Antibody variants against an SCP2 domain-containing protein

A methionine near the end of a helix marked our site on the target, an SCP2 domain-containing protein from Rubrobacter. Beside it lay a phenylalanine, and a neighboring helix mixed hydrophobic side chains with lysines. The structures and binding effects I will describe came from a prediction model, so take them as plausible guesses rather than measurements.

The target sequence, possibly a single domain, was: MEYGSAREYFEKMREELDADQIRELKGTYGFDIRDAGKFIVRFNEDGTLEVFDGDAGVEPDCTLMAKEKDWLSIVSGKTKPMSAFMTNKLKVKGSLGKAMKLQKVLDGGSR

The starting antibody Fv was: VH: QVQLVQSGAEVKKPGASVKVSCKASGYTFTTALIHWVRQAPGQGLEWMGYINPSVGLTKYNEKFKGKATMTSDTSASTAYMELSSLRSDDTAVYYCARTRKRGLAFAYWGQGTTVTVSS VL: DIVMTQSPSTLSASVGDRVTITCKASQSIDDYLAWYQQKPGKAPKLLISDATTLESGVPSRFSGSGSGTEFTLTISSLQPDDFATYFCQQLDILPFTFGQGTKLEIK

HC and LC denote its heavy and light chains, each numbered sequentially. The HC loops met target F85 through N88, with CDR-H3 reaching the neighboring helix, while the LC loops lay along target S95 through K104. Each variant was compared with the working design, the best one up to that point.

We begin in CDR-H2 with HC N52→F. The asparagine had rested against target M86 and hydrogen-bonded to its backbone. Predicted binding was far weaker, and the model could not place the antibody reliably. A phenyl ring cannot make that bond, and it may have been too bulky as well.

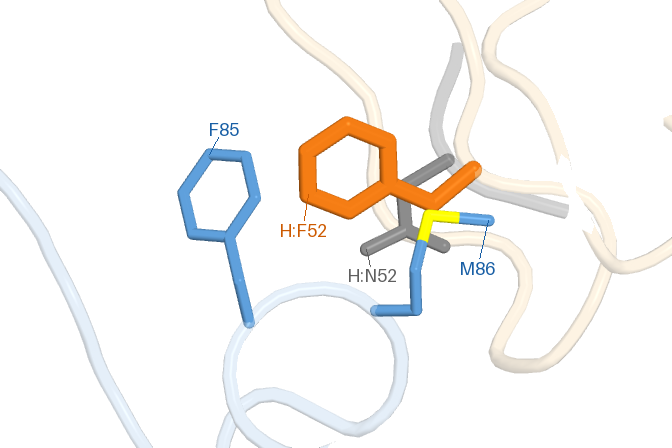
HC N52→F is shown with the old side chain in gray, the new one in orange, and target F85 and M86 in blue. Each close-up shows one of several predicted models, with close polar atoms joined by dashes; the description keeps to bonds found in a majority of the models.

Two residues along, HC S54→I replaced a serine that also hydrogen-bonded to the backbone of target M86. The calculation disfavored it. Isoleucine lay against target M86 and T87, but the hydrogen bond disappeared, as did a salt bridge from LC D50 to target K104. The added packing apparently did not cover those losses.

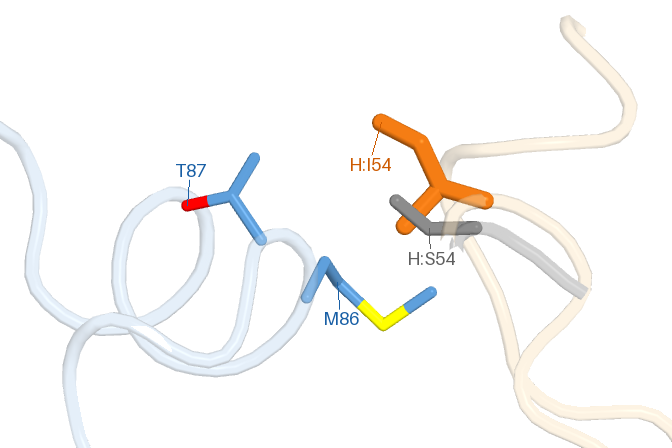
HC S54→I appears beside target M86 and T87.

In CDR-H3, HC R102→G removed an arginine that formed a salt bridge with target D107. Predicted affinity was higher, and this became the working design. The glycine backbone hydrogen-bonded to target K104, which gave up its salt bridge with LC D50. Perhaps glycine's flexibility let the loop settle more comfortably against the target.

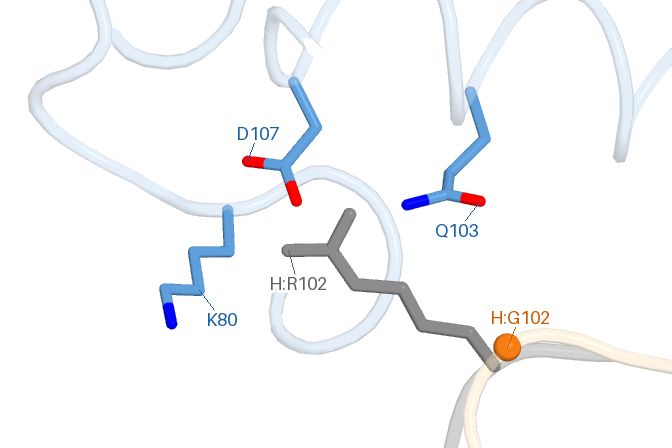
HC R102→G is drawn with target K80, Q103 and D107.

On that background, HC S54→L again exchanged the serine bonded to the target M86 backbone. Predicted binding was weaker. Leucine touched target M86 and T87, while HC V55 lost contact with target N88. Like isoleucine, it seemed to offer too little in return for the hydrogen bond.

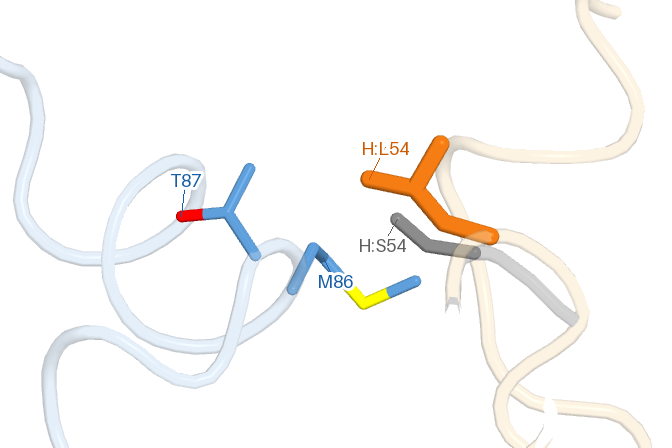
HC S54→L is seen with target M86 and T87.

HC S54→Y put an aromatic ring in place of the same hydrogen-bonding serine. Predicted affinity was about the same, so serine stayed. Tyrosine also lost the bond and leaned on target M86 and T87, and HC N52 stopped packing against that methionine. The broad ring may have compensated better than the aliphatic side chains had.

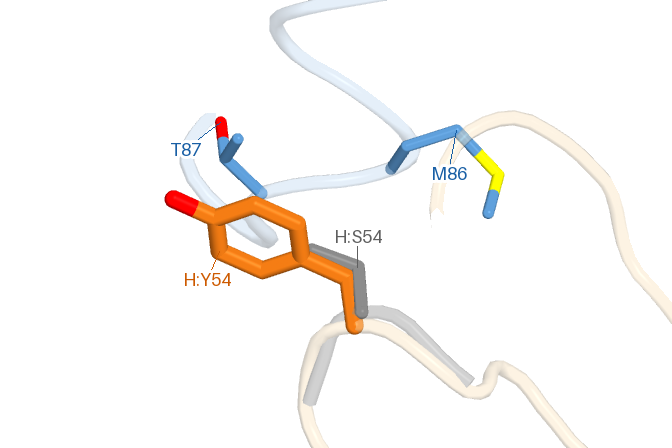
HC S54→Y appears alongside target M86 and T87.

Over in CDR-L2, LC D50→Q neutralized an aspartate that by now only grazed target K104. This variant was disfavored by the calculation. Glutamine grazed the same lysine, so direct contacts did not explain the result. A negative charge may have helped at a distance, given the lysines on this helix.

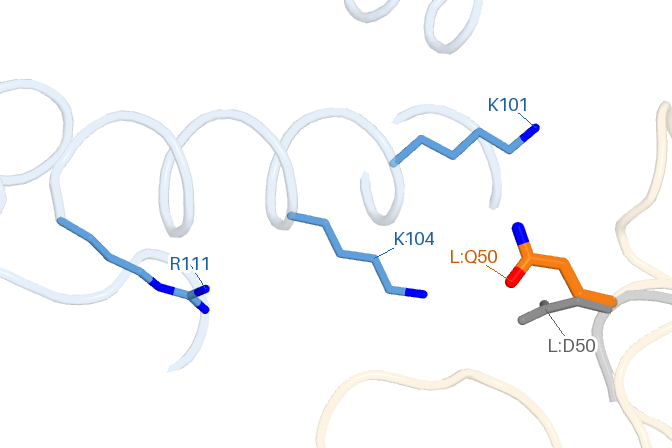
LC D50→Q is shown with target K101, K104 and R111.

HC L33→N, in CDR-H1, changed a leucine nestled against target F85 and M86. Predicted affinity was far lower, and no dependable arrangement of the complex emerged. Asparagine is close to leucine in size, but its polar amide probably made a poor partner for those greasy side chains.

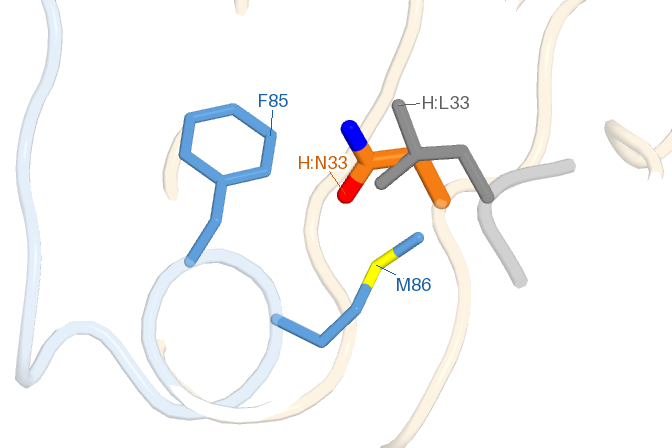
HC L33→N is drawn beside target F85 and M86.

HC L104→V shortened the CDR-H3 leucine that sat against target L96 and M100. The calculation strongly disfavored the mutation and left the binding geometry uncertain. Since valine is also hydrophobic, the position likely depended on leucine's reach and shape.

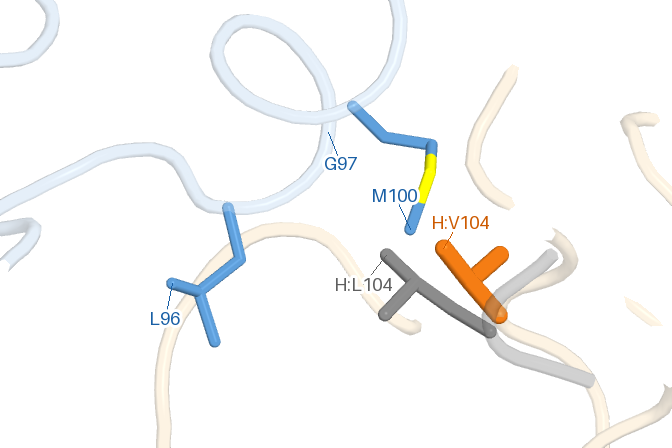
HC L104→V is laid onto the earlier design's pose, with target L96, G97 and M100.

HC N52→F then came up again, now alongside HC G102, replacing the asparagine that held the backbone of target M86. Once more, predicted binding was much weaker, with no trustworthy placement of the antibody. The altered CDR-H3 evidently did not make the asparagine dispensable.

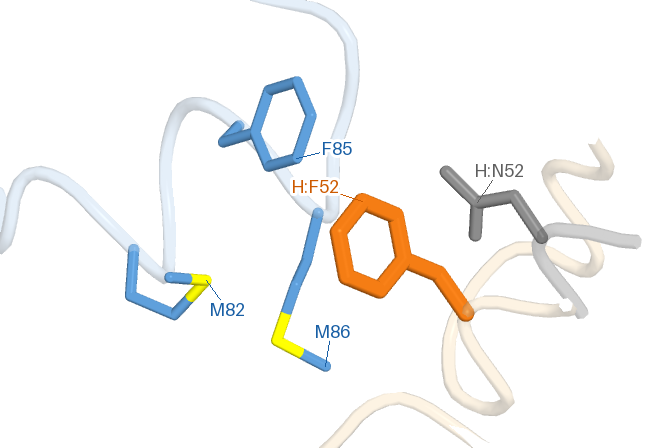
HC N52→F appears with target M82, F85 and M86.

In CDR-L3, LC L91→N replaced a leucine that only brushed target G97. The calculation favored it, and it was carried forward. Asparagine itself made just a glancing contact with target L96, but its neighbor LC D92 gained packing against target S95. The benefit may therefore have been indirect, through a small adjustment of the loop.

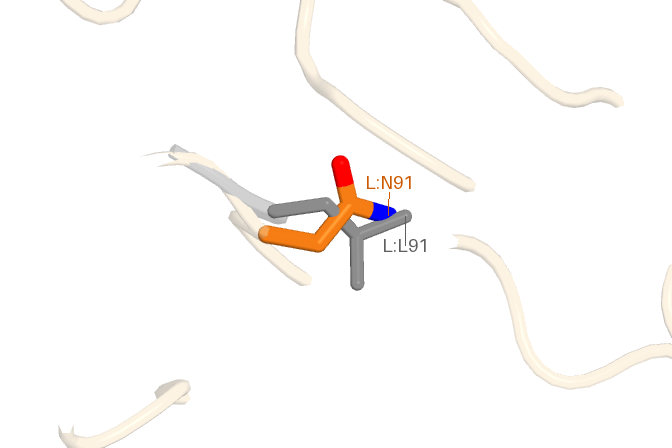
LC L91→N is shown with no target residue near enough to draw.

LC Y32→F removed the hydroxyl from a CDR-L1 tyrosine that lay across target G97 and K101 and hydrogen-bonded to that glycine's backbone. Predicted binding was stronger, and the mutation joined the working design. Phenylalanine kept the packing without the bond, while HC V55 slipped away from target N88. Possibly the bond had not repaid the cost of taking the hydroxyl out of water.

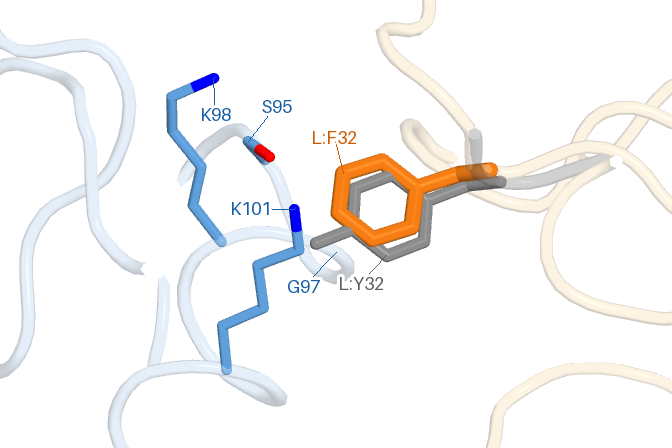
LC Y32→F is seen with target S95, G97, K98 and K101.

Back in CDR-H1, HC T31→S trimmed a threonine that scarcely reached target M86. Predicted affinity was essentially unchanged, and threonine was retained. Serine's contact was just as marginal, suggesting that the methyl group had contributed little.

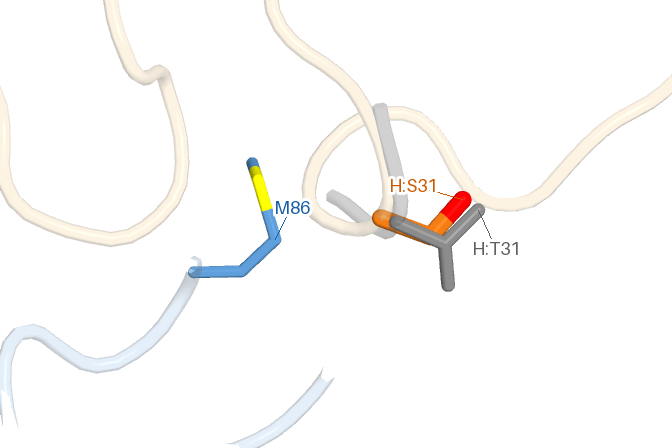
HC T31→S is drawn next to target M86.

With both LC mutations in place, HC N52→F again removed the asparagine's packing and hydrogen bond to target M86. It was heavily disfavored by the calculation. This time the contacts could be read: the ring met target F85, HC L33 lost its own contact with that residue, and HC L57 picked up target N88. The ring seemed to disturb existing packing besides sacrificing the bond.

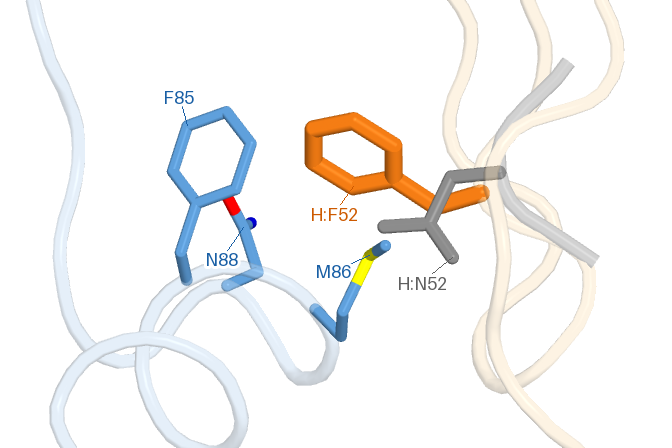
HC N52→F is shown among target F85, M86 and N88.

LC D31→L, in CDR-L1, replaced an aspartate salt-bridged to target K101. Predicted binding held about level, and the aspartate stayed. Leucine found no lasting contact, LC D30 switched its salt bridge from target K98 to K101, and LC D92 lost its packing on target S95. The adjacent aspartate may have covered for the missing charge.

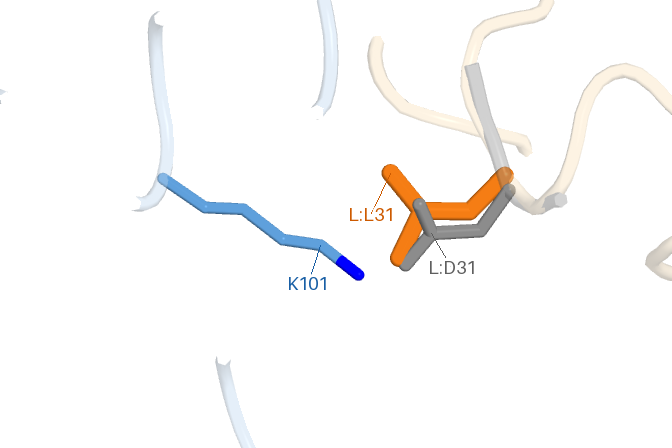
LC D31→L appears with target K101.

LC F32→L exchanged the ring lying on target G97 and K101 for a branched side chain. The calculation had no clear preference, so phenylalanine remained. Leucine touched only target G97, while HC V55 regained target N88. A nonpolar cover over the glycine seemed to matter more than aromaticity.

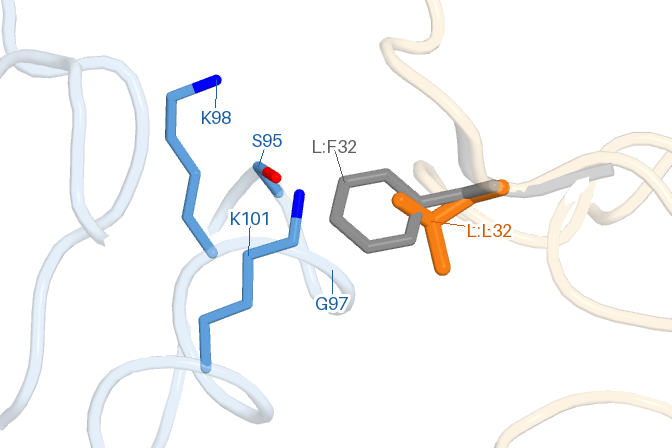
LC F32→L is drawn with target S95, G97, K98 and K101.

The best design overall thus carried HC R102→G + LC L91→N + LC Y32→F. Its predicted affinity was far higher than that of the start, and its interface was modelled with confidence.

Its sequence was: VH: QVQLVQSGAEVKKPGASVKVSCKASGYTFTTALIHWVRQAPGQGLEWMGYINPSVGLTKYNEKFKGKATMTSDTSASTAYMELSSLRSDDTAVYYCARTRKGGLAFAYWGQGTTVTVSS VL: DIVMTQSPSTLSASVGDRVTITCKASQSIDDFLAWYQQKPGKAPKLLISDATTLESGVPSRFSGSGSGTEFTLTISSLQPDDFATYFCQQNDILPFTFGQGTKLEIK

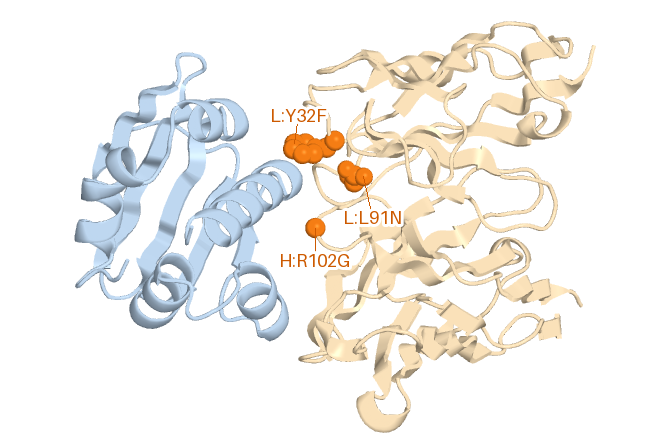
The whole final complex shows the target in pale blue, the binder in pale orange, and side chains that differ from the start as orange spheres.

So what did this target want from a binder? The predictions favored leucine at HC 33 against target F85 and M86, and at HC 104 against target L96 and M100. They favored small hydrogen-bonding residues facing the target M86 backbone, above all HC N52, with HC S54 replaceable by tyrosine at no evident cost. They also preferred glycine at HC 102, asparagine at LC 91, phenylalanine or leucine at LC 32, and aspartate at LC 50 near target K104. LC D92 hydrogen-bonded along target S95 to G97, and LC L94 and F96 covered target L96, though none of these binder residues was varied.

The things to avoid, by these calculations, were a bulky ring at HC 52, a polar residue at HC 33, a shorter side chain at HC 104, branched aliphatic residues at HC 54, and loss of the charge at LC 50. Not every polar contact was worth keeping, however, since predicted binding grew stronger in variants that gave up salt bridges or a hydrogen bond.